# A nanobody against the helical face of a helix-turn-helix protein

Lysine and arginine are awkward side chains to bind. Their charged tips favor water or an acidic partner, while their long hydrocarbon stems favor nonpolar company. On the helix-turn-helix protein from Arthrobacter alpinus, they share a mostly helical surface with methionine, valine, leucine and serine, so a binder has to handle charged, oily and polar groups side by side.

The target, possibly a single domain of the full protein: MFMSDLEDKKILALGKAIKMEMVGQDLTQKVLADKIGIHRETLSRYLSGAAGYNMPIGILFQISNTLGVSVQDLVERAEARL

The starting binder, a nanobody (VHH): QVQLQESGGGLEQPGGSLRLSCATSGVTVSILDVGWYRQAPGKQRELVATFESNGVTFYADFVEGRFTISRDNAKNTVYLQMNGLRPEDTAVYYCHALLLDRSTYTFSDYWGQGTQVTVSS

Folding the sequences together gives this model.
Amino acid sequence: MFMSDLEDKKILALGKAIKMEMVGQDLTQKVLADKIGIHRETLSRYLSGAAGYNMPIGILFQISNTLGVSVQDLVERAEARL
Amino acid sequence: QVQLQESGGGLEQPGGSLRLSCATSGVTVSILDVGWYRQAPGKQRELVATFESNGVTFYADFVEGRFTISRDNAKNTVYLQMNGLRPEDTAVYYCHALLLDRSTYTFSDYWGQGTQVTVSS
């Protein structure tokens, strides 16, 4: 269904926005996962839009705090990729 | 294996132009999200522009319409046209490619070696 594909695209767009910021800061998924207290593979699934792995809002805030980029900025960047 | 090679850097005067190239091999460029990052000495690396596999482009605010990213699928190359150069654009520019493997839900990162852009006053 096109509707489920659109939701997956939005989740992936947010993950890419986060990933691009991590790349800019030279921050690996392993290091970020360690800092926010989750497994690297869980983080990978959140960022890639894996089915059933919708990022909890608390994790998004922890990512935002760790990267020093507001949730508002991350969402704005994600929407620009749609 | 995916490889990226930058070229086109150099010395320019303020207001001048340069075109950076990122030649890609090992995979068709159309499946990659390709971006340019820059890093000046003592500063954090920062995103300049991206050309996503689906054709969507993004530019950092500091670009202010001066740079244009483009993709040539036939040459397997992504370009950054840099116009209106300023001394603060002086940095090493790195090509970055992001590949999403949807079967494993993993991102792979690939980097070029960097190309120096210097804008003298």

A script chose the mutations, and each mutant was built on and compared with the best design so far, called the baseline. All structures and binding effects were computed, not measured, and may be mistaken. Residues are numbered sequentially along each chain, not by an antibody scheme, and mutations always belong to the binder.

## CDR1, CDR2 and the target's K16 and R81

F58Y added a hydroxyl to a CDR2 phenylalanine that only grazed the target's A80. Predicted binding improved, and the mutant became the baseline. The tyrosine lay against R77, A80 and R81 on the target's C-terminal helix, where a ring with a polar tip may suit the partly oily, partly charged arginines.

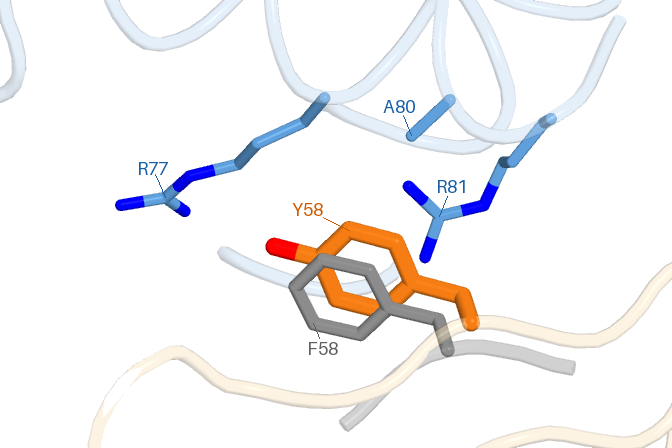
F58Y beside the target's R77, A80 and R81, with the old side chain in gray, the new one in orange and target residues in blue. Each close-up shows one of several predicted models, with close polar atoms joined by dashes; some don't hold up in repeat predictions, and the text doesn't count them.

E52M in CDR2 came with H96N and L100I in CDR3. E52 had formed salt bridges with the target's K16 and R81, H96 had touched its V23, and L100 its L12 and S48. This mutant ranked worse. Methionine reached the target's M20 and R81 but could form no salt bridge, N96 hardly met V23, and I100 kept only S48. The lost charge is a plausible cause, though any of the mutations could have contributed.

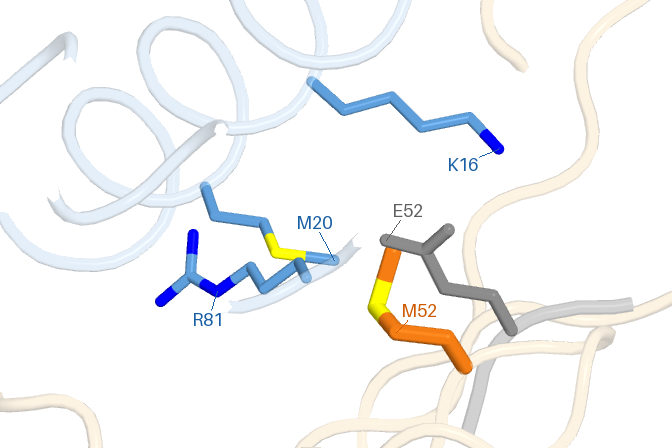
E52M among the target's K16, M20 and R81.

D33E lengthened a CDR1 acid that was paired with the target's K16. Predicted binding was sharply reduced. The mutant could not be placed reliably on the target, so no contacts explain the result. Since the charge was preserved, the position may have little room for an extra methylene.

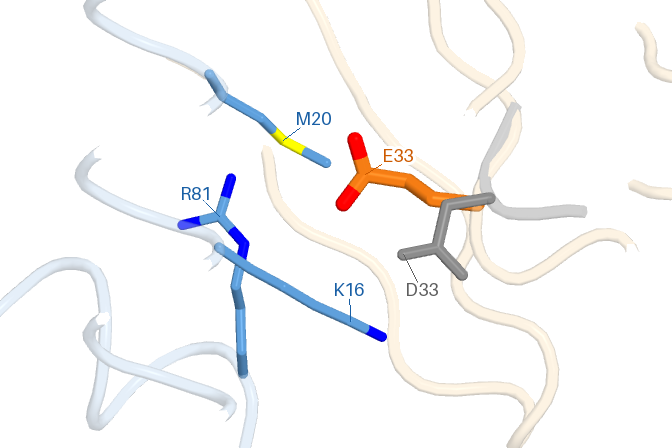
D33E laid onto the earlier design's pose, near the target's K16, M20 and R81.

E52Q and Y58R changed the glutamate bridging the target's K16 and R81 and the tyrosine lying along its C-terminal helix. The pair underperformed in silico. Glutamine offered hydrogen bonds to R81 in place of salt bridges, and the new arginine put a positive charge beside the target's R77. Both probably made a poorer match for this basic patch.

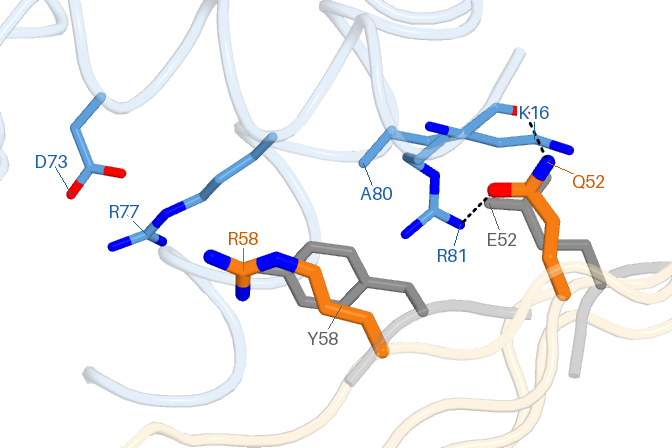
Y58R and E52Q with the target's K16, D73, R77, A80 and R81.

## CDR3 and the helix around the target's S44

T106D put an acid in CDR3, where threonine had brushed the target's S44. Predicted binding was essentially unchanged, and the baseline stayed. The aspartate did form a salt bridge with the target's R40, but the gain may have been offset by the cost of drawing both charges away from water.

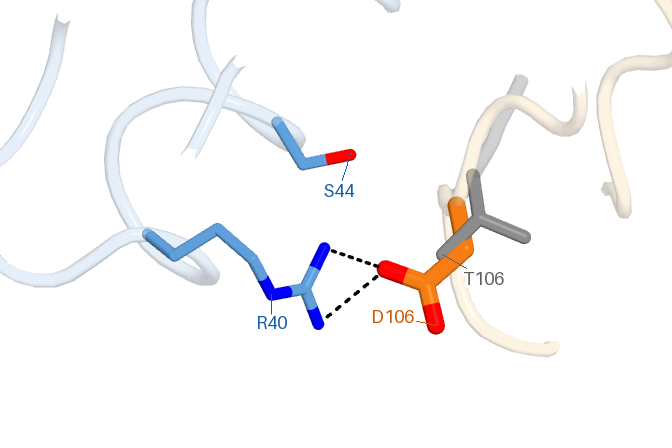
T106D near the target's R40 and S44.

T106D then appeared alongside G55D and F107W. G55 in CDR2 had no lasting target contact, while F107 in CDR3 rested against the target's K19, L47 and S48. The combination outperformed the baseline in silico, and all three mutations were carried forward. D106 again paired with the target's R40, the larger tryptophan extended to its L12 and K16, and D55 stayed off the interface. Broader packing and extra negative charge near a basic surface could both have helped.

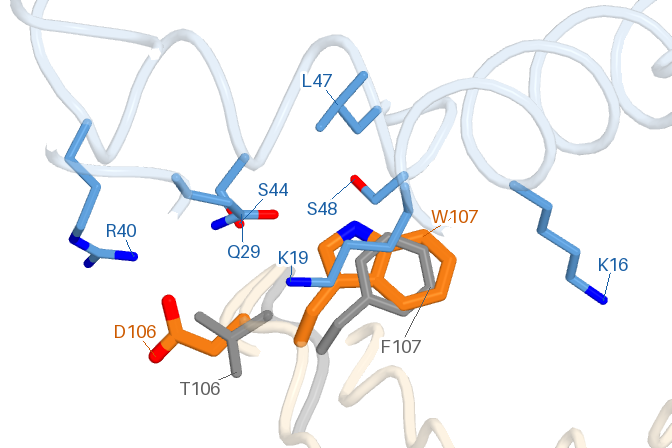
F107W and T106D with target residues including K16, K19, R40, L47 and S48.

Y58L, L98P and W107L altered packing residues in both CDR2 and CDR3. On the target, Y58 had covered A80 and R81, L98 had met K19 and M20, and W107 had spanned L12, K16, K19, L47 and S48. This mutant was expected to be a far weaker binder. It yielded no dependable model of the complex. Proline may have distorted CDR3, and the leucines offered less surface than the rings they replaced.

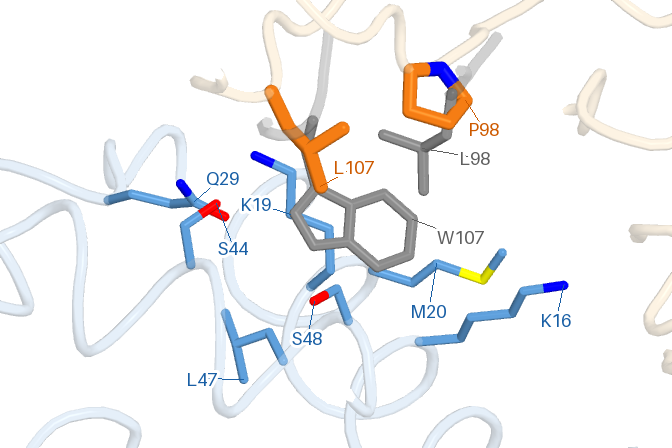
W107L and L98P laid onto the earlier design's pose, with target residues including K16, K19, M20, L47 and S48.

Y105M replaced a CDR3 tyrosine that leaned on the target's R45 and A50 and made a backbone hydrogen bond to its S44. The mutant ranked about level and was not kept. Methionine touched the target's S48 and A50, with backbone bonds to S44 and S48. A position that works partly through its backbone may care less which side chain it carries.

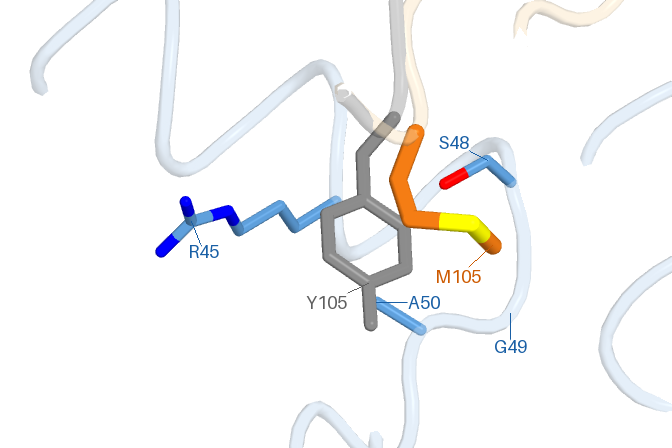
Y105M beside the target's R45, S48, G49 and A50.

## Packing around the target's M20, L47 and R81

V56L added a carbon to a CDR2 valine that sat against the target's R81. It ranked far worse. Leucine still touched R81, so the contacts do not explain the drop. Valine's compact, beta-branched shape may matter to the loop itself.

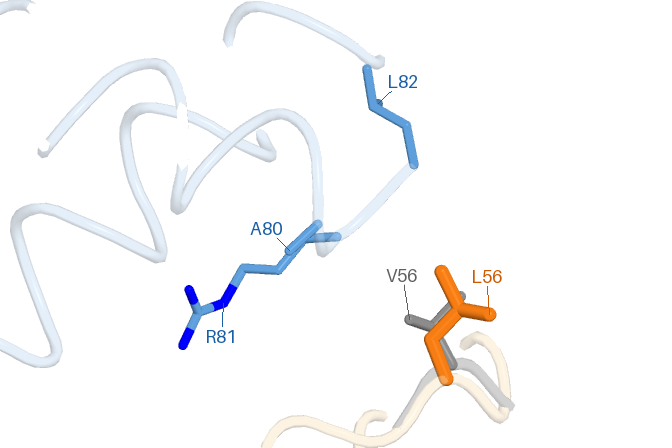
V56L next to the target's A80, R81 and L82.

W107F restored phenylalanine where tryptophan had reached from the target's L12, K16 and K19 across to its L47 and S48. Predicted binding held steady, and W107 stayed in the baseline. The smaller ring kept only L47 and S48. Tryptophan's extra reach was therefore unlikely to account by itself for the earlier gain, which may have involved G55D or several small effects together.

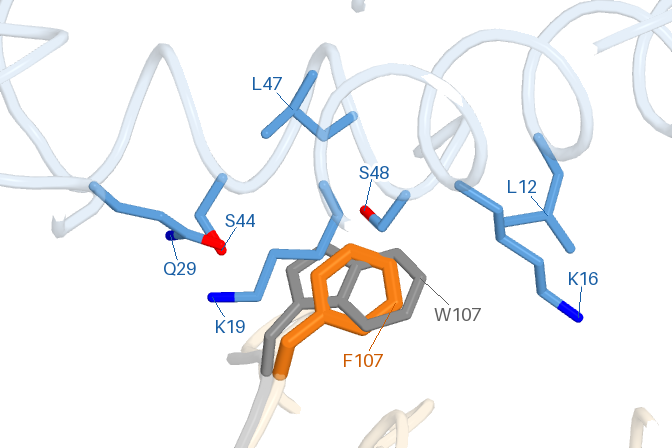
W107F with target residues including L12, K16, K19, L47 and S48.

T50I, Y58F and L100I came together. On the target, T50 of CDR2 had contacted M20, Y58 had contacted A80 and R81, and L100 had contacted S48. The set was expected to reduce affinity greatly. I50 and F58 kept the same partners, while I100 only skimmed the target's K19. Nearby, the binder's D33, E52 and L98 lost packing against K16, R81 and M20, respectively. A bulkier residue at 50 might have disturbed that cluster, but it was not tested alone.

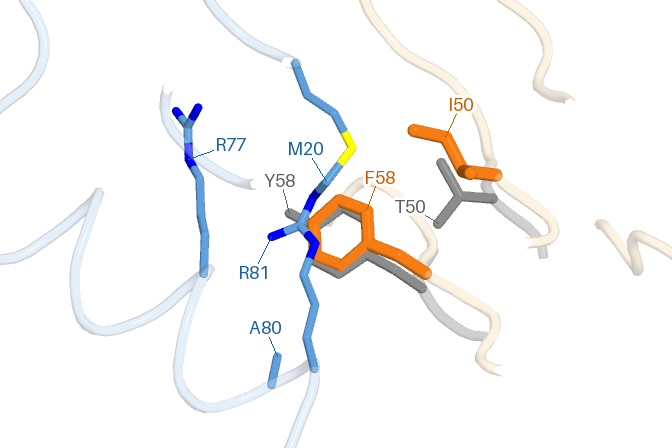
Y58F and T50I with the target's M20, R77, A80 and R81.

Y58D swapped the ring lying over the target's A80 and R81 for a short acid. Predicted binding was reduced. Aspartate made no persistent contact despite the neighboring arginines, which suggests that reach and packing surface matter more here than complementary charge.

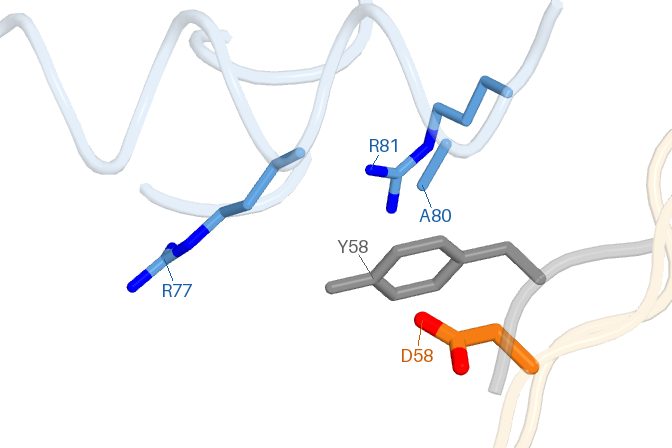
Y58D near the target's R77, A80 and R81.

E52W placed a large aromatic where glutamate had paired with the target's K16 and R81. The mutant underperformed by a wide margin in silico. Tryptophan touched the target's A13, K16, M20 and R81, but the salt bridges were gone. The binder's framework L47 also lost the target's M20, and Y58 lost A80. The added surface apparently could not repay the missing charge and the disturbed neighbors.

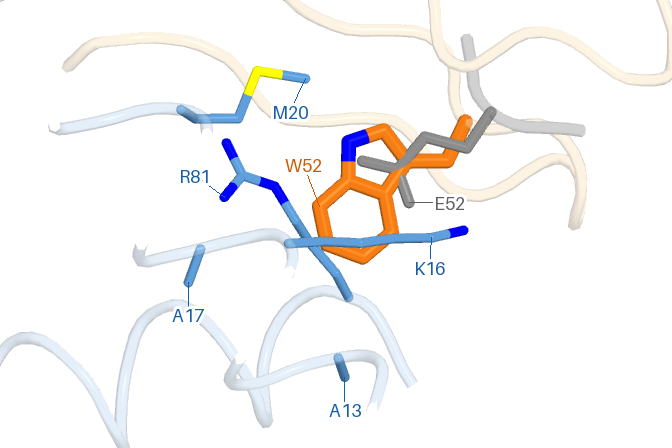
E52W among the target's A13, K16, A17, M20 and R81.

## CDR3 between the target's K19 and S48

V34I changed a CDR1 residue with no regular target contact, and D109N neutralized a CDR3 aspartate paired with the target's K19. Together they were expected to enhance affinity, and both entered the baseline. I34 remained away from the target, and N109 only brushed K19 and V23, so the contacts offer no explanation. Isoleucine may have improved the nanobody's internal packing, or the salt bridge may have been worth little.

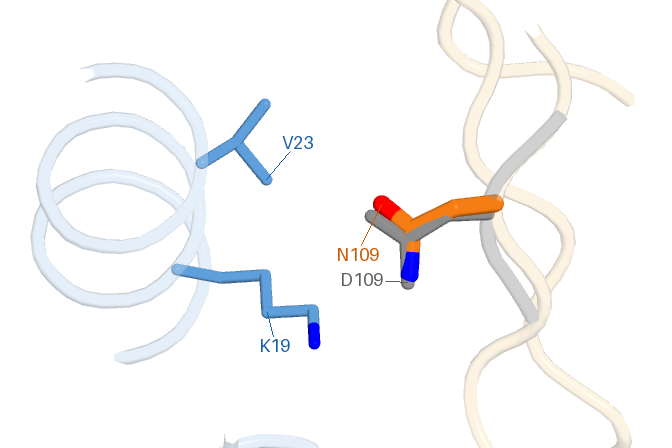
D109N beside the target's K19 and V23.

Y58F, L100Y and Y105F were combined next. On the target, Y58 had lain along R77, A80 and R81, L100 had touched S48, and Y105 had covered R45, S48 and A50, with a backbone bond to S44. The ranking hardly moved, and none was adopted. F58 kept tyrosine's partners, and Y100 hydrogen-bonded to the target's S44. F105 shifted onto the target's E41 and R45, with backbone bonds to Q29, R40 and S44, while the binder's E52 lost its salt bridge to K16. Gains and losses may have cancelled, and the hydroxyl at 58 seemed dispensable in this setting.

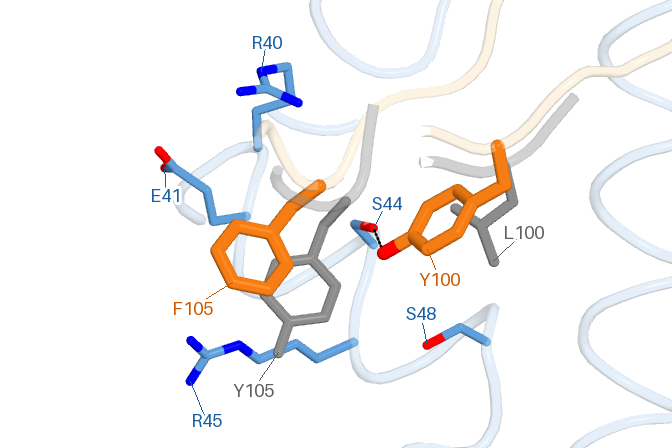
Y105F and L100Y, with the old binder laid onto the new pose, near the target's R40, E41, S44, R45 and S48.

Y105W enlarged the ring resting on the target's R45, S48 and A50. Predicted binding was about the same, so tyrosine stayed. Tryptophan met the same residues and kept the backbone bond to the target's S44, consistent with a tolerant position where extra bulk earns little.

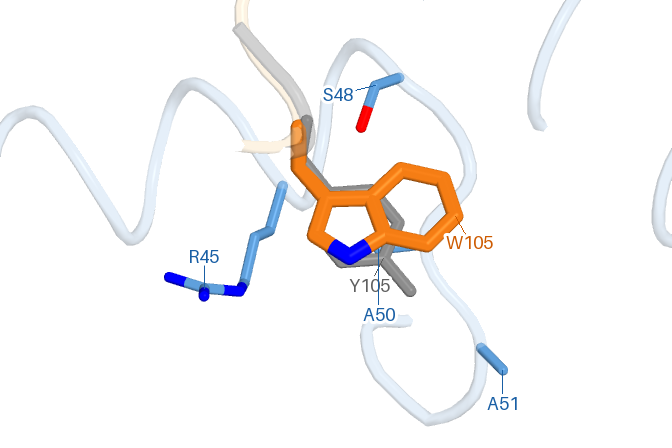
Y105W against the target's R45, S48, A50 and A51.

## The flanks at the target's A80 and R40

T57I replaced a CDR2 threonine in glancing contact with the target's A80. The mutant ranked better and became the baseline. Isoleucine scarcely touched A80 either, so any benefit was probably indirect, perhaps from a more hydrophobic beta-branched residue steadying the strand. Elsewhere, the binder's E52 gained packing against the target's K16, D106 gained a hydrogen bond to S44, and Y105's backbone bond moved from S44 to S48. L100 and W107 gave up some packing.

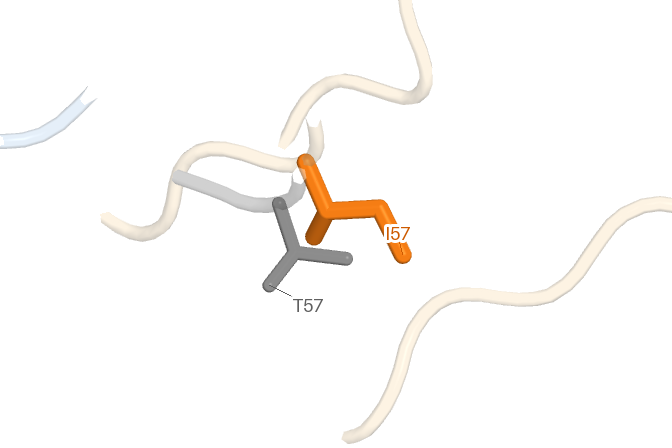
T57I, with no target residue close enough to be drawn.

Y58P and L100R replaced the ring on the target's R77, A80 and R81 and a leucine that now only skimmed its K19 and S48. Predicted binding fell steeply, and no trustworthy arrangement of the complex emerged. Proline could have disrupted the CDR2 strand, and arginine could have been repelled by the basic surface.

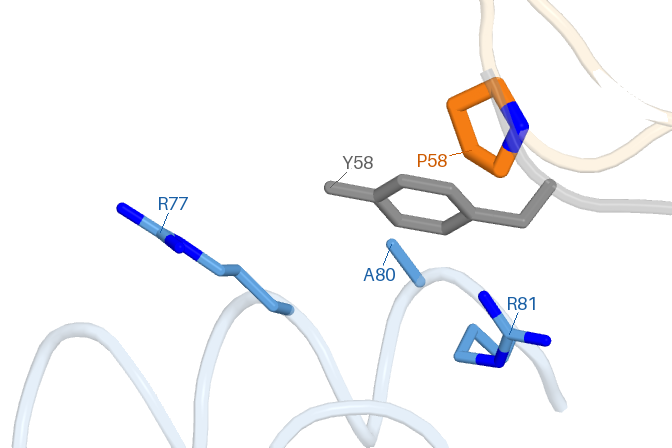
Y58P with the target's R77, A80 and R81.

Y105F and D106S changed neighbors in CDR3. Y105 had lain against the target's R45, S48 and A50, while D106 had paired with its R40 and hydrogen-bonded to Q29 and S44. The mutant was expected to be a weaker binder and was set aside. Phenylalanine kept the ring's packing partners, but serine retained only a faint contact with S44. Because position 105 had tolerated other side chains, losing the aspartate's polar network was the likelier cause.

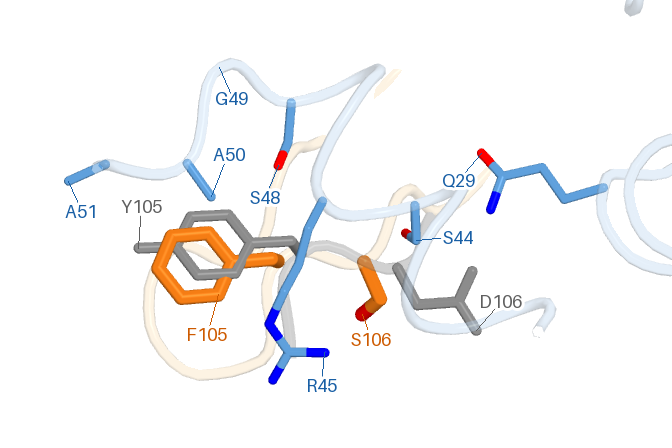
Y105F and D106S with target residues including Q29, S44, R45, S48 and A50.

## The whole interface

The best design carried V34I, G55D, T57I, F58Y, T106D, F107W and D109N. It ranked far better than the starting nanobody, and its interface was predicted with confidence.

Its sequence: QVQLQESGGGLEQPGGSLRLSCATSGVTVSILDIGWYRQAPGKQRELVATFESNDVIYYADFVEGRFTISRDNAKNTVYLQMNGLRPEDTAVYYCHALLLDRSTYDWSNYWGQGTQVTVSS

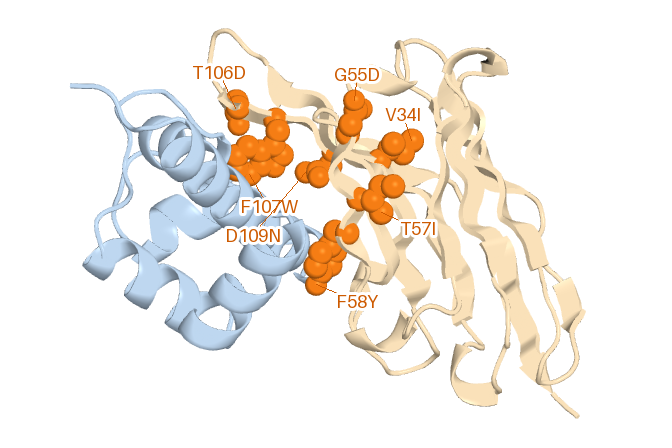
The final complex, with the target in pale blue, the binder in pale orange and side chains that differ from the start as orange spheres.

The predictions favored well-placed acids against this target's basic residues: a short aspartate at binder position 33 for K16, and a glutamate at 52 between K16 and R81. An aspartate at 106, facing the target's R40, Q29 and S44, looked worth keeping, although it did little when introduced alone. Charge pairing was not a universal rule, since the acid at 109 could be given up and one at 58 ranked worse.

For packing, they favored an aromatic ring at 58, preferably tyrosine, along the target's R77, A80 and R81, with a compact valine at 56 beside it. Either tryptophan or phenylalanine served at 107 against the target's L47, and position 105 accepted tyrosine, tryptophan or methionine. The target's M20 and V23 stayed covered by the binder's Y37, L47, T50, H96, L98 and W111, none of which was varied alone. Isoleucine was preferred to threonine at 57 despite hardly meeting the target.

The clearest things to avoid, by these predictions, were a longer side chain at 33 or 56 and loss of the acid at 52. Mutants that brought proline, arginine or I50 into the interface also ranked lower, though always in company with other mutations. Overall, the modelled site rewarded side chains of suitable length and charge more reliably than those that simply touched more of the target.